The target is a TonB-dependent receptor plug domain-containing protein from Chitinophaga.

Target sequence: MQQLAWAQVETQEEEDSVPVYVVDSVVAQPDVMKTIRPDQIAMLTVAKGSKAVEKYGSQAENGVIYIETKDFARQRYQRLFSNRAKEYAHLLKEKNSDIDVQYIVNDSLVTGQQESILAPVNDRNITSVTILTPKELLKTYKIKGKRLGLLVHYKE

Starting binder sequence: SFKIKEKPGQATLYIRLKKGKGTEEAILYLYLFFRRLGLLPLYRIVRKIVLYKLKKIDEMPGDDLNILIIITVNKDENGDNIETNIRFFVS

Here is the predicted structure of the unmutated complex.
């Protein structure tokens, strides 16, 4: 049985197959991965097809890799939710932070890594946003110490 | 251990390792998995993220490392794949 030399696989790269990298909506050089800390990444997305080539040119024929950082994802979903829930928007303006918000996404309590959990939500797939009071958070989810809950539903 | 759970439009890869064991095997299976899916451009990024998280967890107490990788395929109205996203959860 011939053993794969995984170290060689990790260093080999076809130069003709290099995708376009887009970091937080800005086209970047492929070596950008040397400067991005892995713990700052909320979501990676590969996109292919005629729309990618239309937007980024022939170099996107090998695909486009979108890298969305946690800060960028957070700003995007905070804007998305603020446009749909005035109580949420008010709290964000008051605190400039969502630390006092408890998210519940597709009926699952968010307890950590919330930027990665929420990054897939967008205008195209979100179906509802509902405000939960502290009493409702305590009664239904046994959560204390938050000023509001945000119940988010989206099509995965 | 190495488990895959699939549903329409989503594949979840669960990797459980004893600290300091099985890293090379896990990386090989990760490569083969991404190669099979036609996602090799993402493999190099994913490998760096996994190795970084393994190094960071190795500095913590405990024997087991759990890595959850969720791959979601988004489709257009005709059922054609338009994008694939990948998220990582480590504990």
């Amino acid at each position: 049985m011939q053993q794969l030399a995984w170290a060689q696989v990790e260093t080999q790269e076809e130069e003709d197959s290099v995708p376009v990298y887009v970091v937080d909506s800005v086209v970047a050089q492929p070596d950008v991965m040397k400067t991005i800390r892995p713990d700052q990444i909320a979501m990676l997305t590969v996109a292919k097809g005629s729309k990618a080539v239309e937007k980024y040119g022939s170099q996107a024929e090998n695909g486009v890799i979108y890298i969305e950082t946690k800060d960028f994802a957070r700003q995007r979903y905070q804007r998305l939710f603020s446009n749909r829930a005035k109580e949420y928007a008010h709290l964000l303006k008051e605190k400039n932070s969502d630390i006092d918000v408890q998210y519940i996404v597709n009926d699952s309590l968010v307890t950590g890594q919330q930027e990665s959990i929420l990054a897939p939500v967008n205008d195209r797939n979100i179906t509802s946003v509902t405000i939960l009071t502290p009493k409702e958070l305590l009664k239904t989810y046994k959560i204390k110490g938050k000023r509001l809950g945000l119940l988010v539903h989206y099509k995965e | 251990s190495f488990k895959i759970k699939e549903k329409p439009g989503q594949a979840t890869l669960y990797i459980r390792l004893k600290k300091g064991k099985g890293t090379e095997e896990a990386i090989l299976y990760l490569y083969l998995f991404f190669r099979r899916l036609g996602l090799l451009p993402l493999y190099r990024i994913v490998r760096k993220i996994v190795l970084y998280k393994l190094k960071k967890i190795d500095e913590m107490p405990g024997d087991d490392l759990n890595i959850l990788i969720i791959i979601t395929v988004n489709k257009d109205e005709n059922g054609d794949n338009i994008e694939t996203n990948i998220r990582f959860f480590v504990s």

Every structure and outcome here comes from prediction, and nothing has been measured.

Problem: Binder residue I86, on strand 4, forms a backbone hydrogen bond with target L44. What does the mutation I86N do?

Solution: It is predicted to be damaging, so the starting design remains the parent, the best design so far. N86 only grazes target Q113 and S116, and the binder slips, with its T84 now bonding to target L44. Asparagine favors strands less than isoleucine does, which may unsettle the pairing.

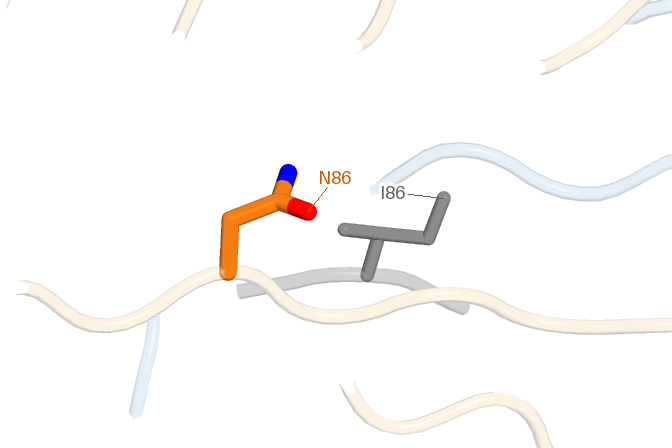
I86N, with the old binder overlaid on the new pose, the old side chain gray and the new one orange; target residues, blue in close-ups, are too distant to appear. In every panel, a dashed line is a polar contact in that particular model; the description keeps to bonds found in a majority of the models.

Problem: Y52, on helix 2, touches target P38 and hydrogen-bonds to D39. R87, on strand 4, lies against target M43 and P120 and bonds to the S116 backbone. How do Y52H and R87Y fare together?

Solution: The pair is predicted to be severely damaging. No reliable pose emerges, and either mutation could be responsible.

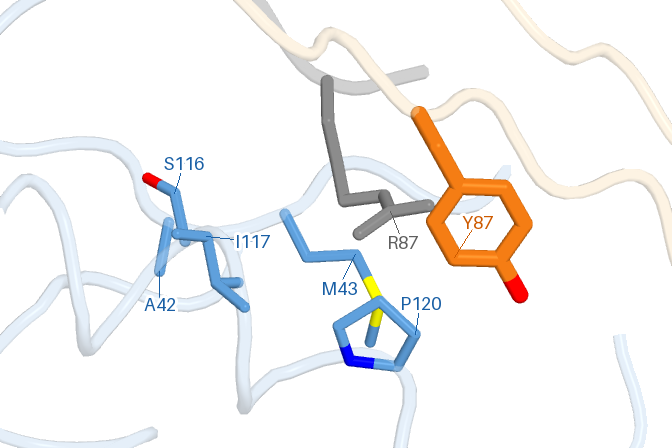
R87Y beside target M43, S116 and P120.

Problem: On strand 4, E83 rests against target T45, and F89 against target Q113, S116 and I117. What follows from E83V with F89K?

Solution: These mutations are predicted to be tolerated, with no real change, and the parent stays. In a shifted pose, V83 contacts target L44 and bonds to its backbone, while K89 has no lasting partner. New contacts may offset those lost.

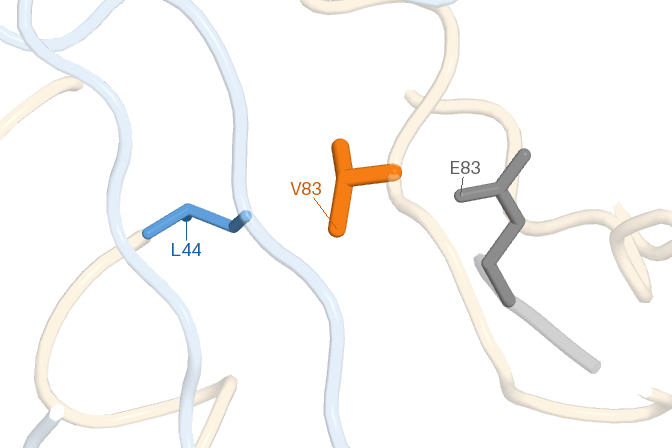
E83V near target L44, with the old binder overlaid on the new pose.

Problem: Y43, on helix 2, touches and hydrogen-bonds to target E10. What happens with Y43M?

Solution: Y43M is predicted to be highly advantageous and joins the parent. M43 of the binder merely brushes target V9, so contacts do not explain the gain. Perhaps flexible methionine suits the helix better, and the bond to target E10 was worth little.

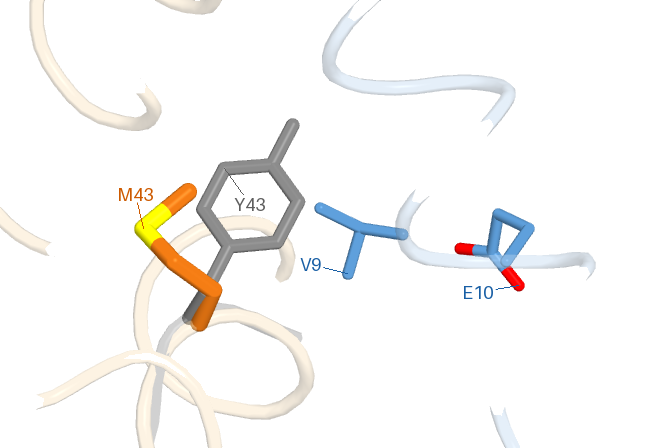
Y43M with target V9 and E10.

Problem: R35, on helix 1, has no persistent contact with the target. Does reversing its charge with R35E matter?

Solution: The reversal is predicted to be damaging. E35 also lacks a partner, and binder Y31 loses target V9. The effect is probably indirect, possibly involving the acidic stretch beside target V9.

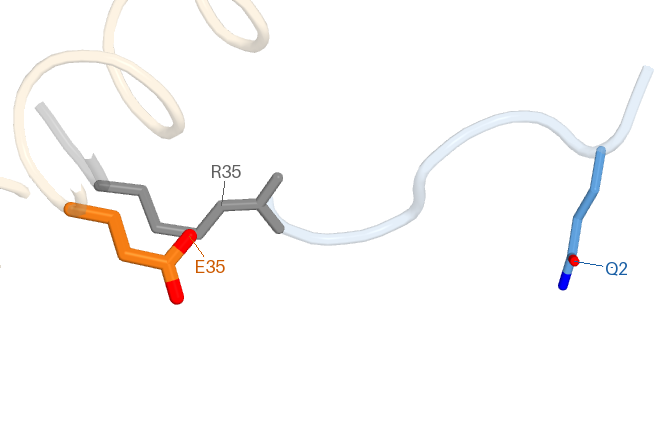
R35E with target Q2.

Problem: L28, also on helix 1, touches target Q2. What about L28V?

Solution: This mutation is predicted to be damaging too. V28 still reaches target Q2, and binder N85 trades packing for a hydrogen bond with target T45. Valine's weaker preference for helices is a plausible cause.

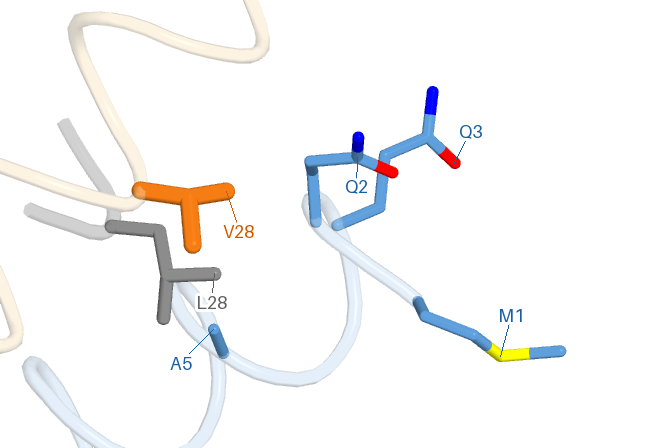
L28V near target M1, Q2, Q3 and A5.

Problem: E24, on helix 1, meets target W6, and R87 still holds target M43, S116 and P120. What comes of E24V with R87H?

Solution: Together they are predicted to be very damaging, leaving no trustworthy pose. Both ring replacements for R87 have now accompanied this result, which hints that arginine's reach matters, although neither came alone.

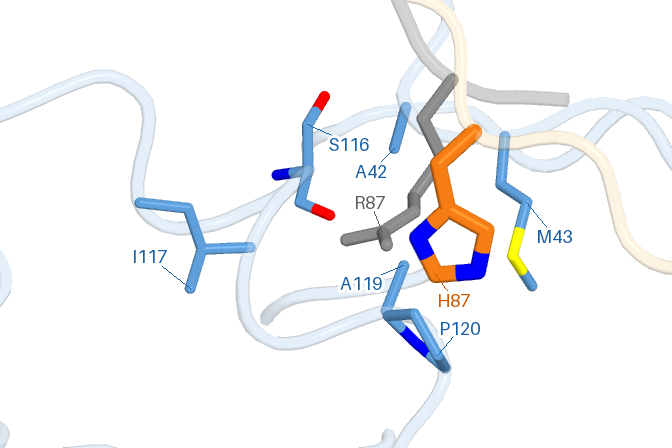
R87H near target M43, S116 and P120, with the variant overlaid on the parent's pose.

Problem: E83 now touches target T45 and forms a salt bridge with target R124. How does the shorter acid of E83D do?

Solution: E83D is predicted to be tolerated, ranking about level with the parent, and is not kept. D83 touches target T45 and A47 without the salt bridge, which therefore seems dispensable.

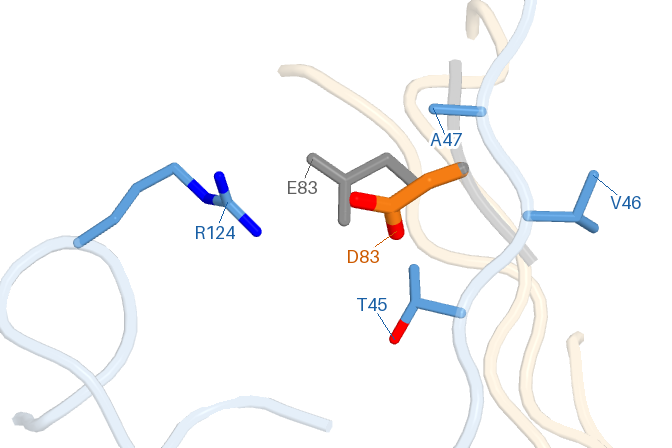
E83D among target T45, V46, A47 and R124.

Problem: K53, on helix 2, makes no steady contact, while T84, on strand 4, shares a backbone hydrogen bond with target V46. What is the effect of K53Y with T84V?

Solution: The combination is predicted to be strongly advantageous, and both mutations enter the parent. Y53 lies against target P38, I41 and L44, and V84 keeps the backbone bond. The pose shifts, bringing binder I45 onto target V46 while helix 1 loses target W6 and V9. An aromatic ring plausibly suits this nonpolar patch, and valine suits a strand, but the credit cannot be divided.

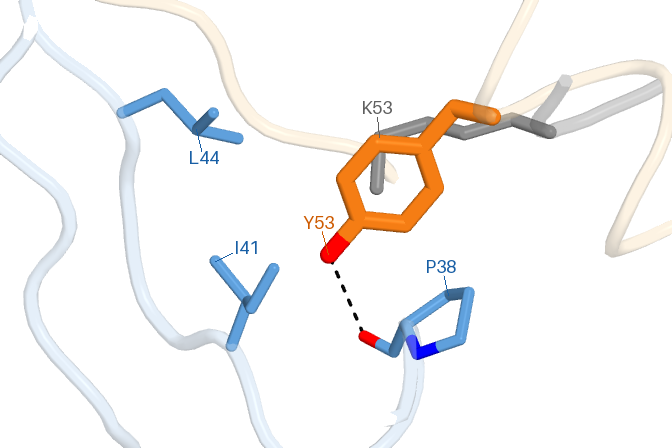
K53Y with target P38, I41 and L44, the old binder overlaid on the new pose.

Problem: N85 touches target M43 and hydrogen-bonds to target T45, and I86 pairs with the target L44 backbone. How do N85T and I86L perform?

Solution: They are predicted to be damaging. Both new residues keep the same contacts, so the cause is unclear. Leucine, like asparagine earlier, lacks isoleucine's strand-favoring branch near the backbone, though T85 could also contribute.

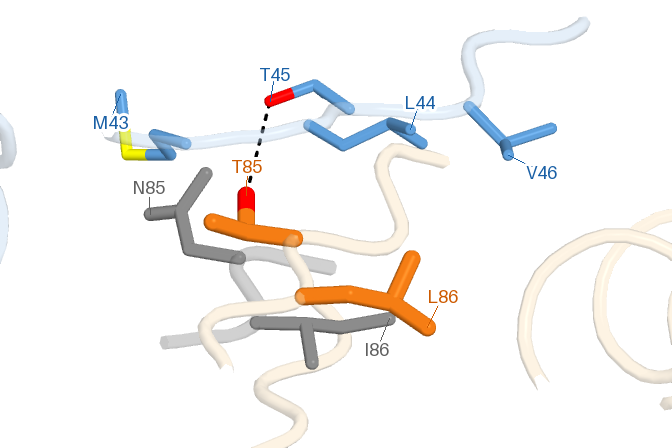
N85T and I86L alongside target M43, L44, T45 and V46.

Problem: Y53 covers target P38, I41 and L44, and R87 retains its hold on target M43, S116 and P120. What do Y53F and R87S bring?

Solution: This round is predicted to be damaging. F53 keeps the patch and adds target M33, whereas S87 loses all steady contact. That points toward the missing arginine, without isolating it.

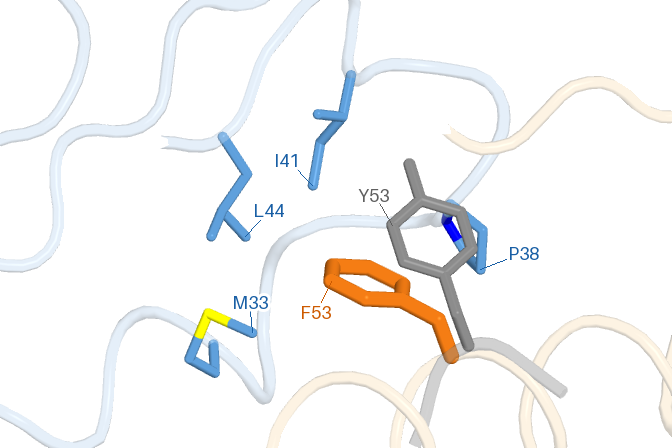
Y53F against target M33, P38, I41 and L44.

Problem: N81, on strand 4, nestles against target G49 and K51, hydrogen-bonding to S50 and to the backbones of S50 and K51. What does N81R do?

Solution: On its own, N81R is predicted to be severely damaging. The binder adopts a different pose, with R81 against target A47. Arginine is probably too long to reproduce the compact amide's bonds.

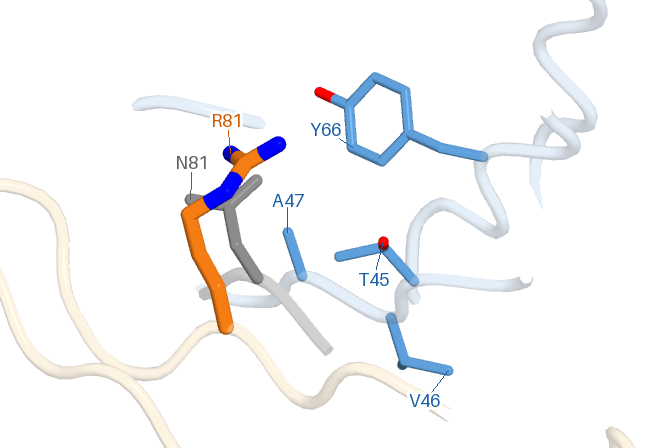
N81R near target T45, V46 and A47, with the old binder overlaid on the new pose.

Problem: D80, in a loop, skims target K48, G49 and S50, and E83 contacts target T45 and A47. What results from D80Q with E83R?

Solution: The result is predicted to be heavily damaging, and the binder docks differently. Q80 skims target V46 through K48, and R83 moves to target M43 and P120. Losing two negative charges near target K48 and R124 may be the cause, though position 83 has previously managed without an acid.

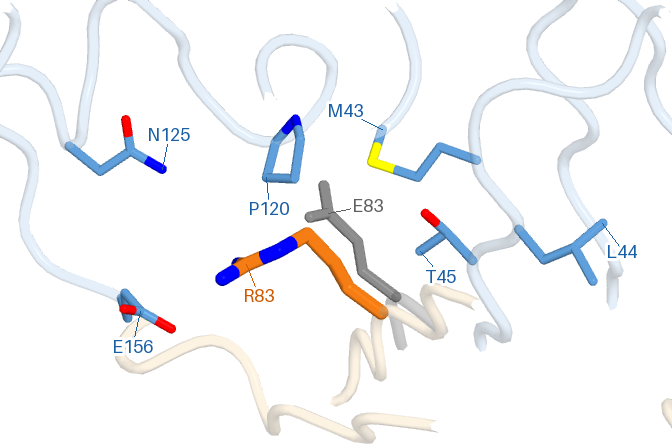
E83R near target M43 and P120, with the old binder overlaid on the new pose.

Problem: V84 pairs with the target V46 backbone, and F89 leans on target Q113, S116 and I117. How do V84A and F89M compare with the parent?

Solution: They are predicted to be damaging. Both keep their partners, but the pose shifts: helix 1 regains target W6 and V9, while helix 2 loses contacts with target V46, K48 and I65. Alanine may support the strand less well, although methionine could share the blame.

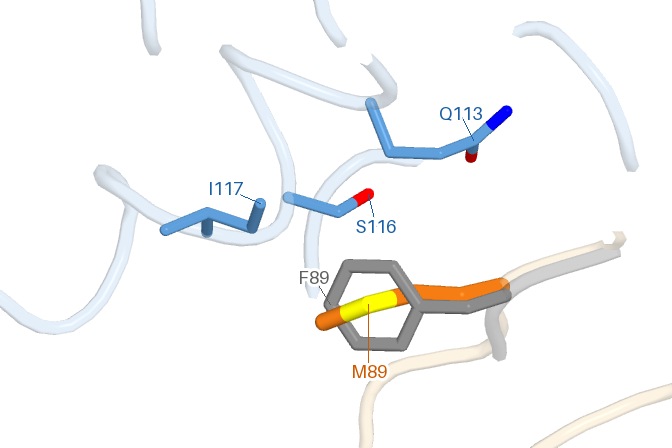
F89M with target Q113, S116 and I117.

Problem: Q10, on strand 2, hydrogen-bonds to the backbone of target E156. What happens with Q10I?

Solution: The swap is predicted to be damaging, despite a new bond from binder D76 to target S50. I10 hardly reaches target E156, and its side chain cannot hydrogen-bond, which likely explains the loss.

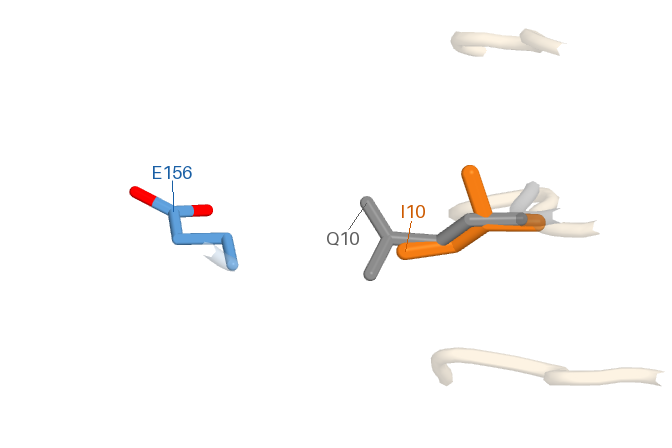
Q10I next to target E156.

Problem: Y52 now touches target M33 and bonds to its backbone, while N81 bonds to target S50 and K51. What about Y52M with N81S?

Solution: The pair is predicted to be very damaging. M52 touches target M33 without the bond, S81 only brushes target K48 and G49, and binder Y53 loses target I41. Lost hydrogen bonds at either position could account for this.

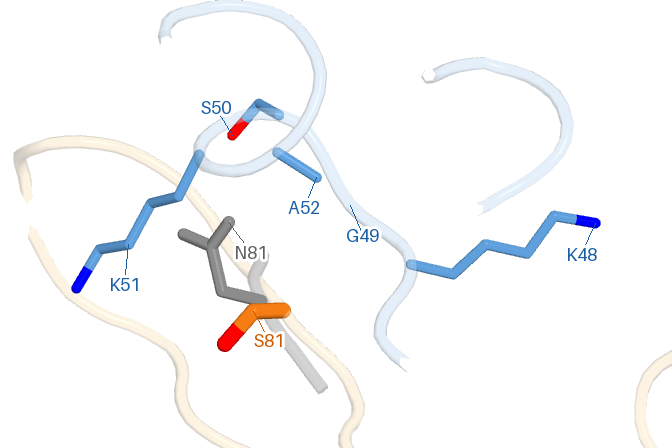
N81S beside target K48, G49, S50 and K51.

The best design carries Y43M, K53Y and T84V. It ranks far above the start, with a confidently predicted interface.

Final binder sequence: SFKIKEKPGQATLYIRLKKGKGTEEAILYLYLFFRRLGLLPLMRIVRKIVLYYLKKIDEMPGDDLNILIIITVNKDENGDNIEVNIRFFVS

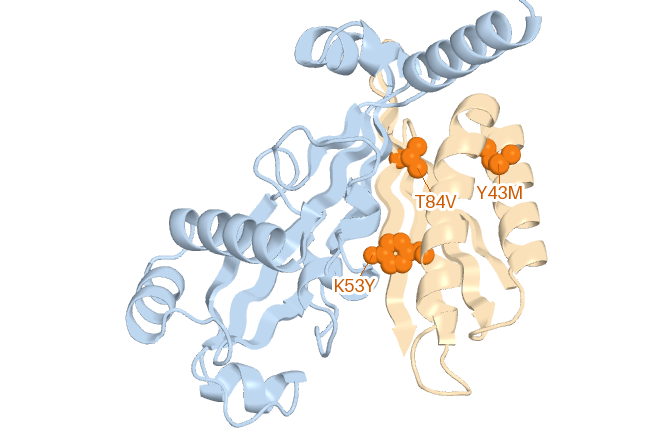
The whole final complex, with the target pale blue, the binder pale orange and the changed side chains as orange spheres.

The predictions favor a binder strand whose positions 82, 84 and 86 pair with the backbone of target K48, V46 and L44, with branched valine at 84 and isoleucine at 86. Along that strand, they favor asparagine at 81 for target S50 and K51, and probably arginine at 87 for target M43, S116 and P120. Position 83 is more forgiving.

On helix 2, the modelled interface uses I45 and I49 to cover target L44, V46 and I65, an aromatic ring at 53 for target P38, I41 and L44, and Y52 to bond to the target M33 backbone. Methionine is preferred to tyrosine at binder position 43, and glutamine at 10 supplies a bond to target E156.

The predictions argue against arginine at 81, asparagine at 86, isoleucine at 10, valine at 28 and glutamate at 35. Less certainly, they also discourage replacing Y52 or R87, or changing D80 and E83 together.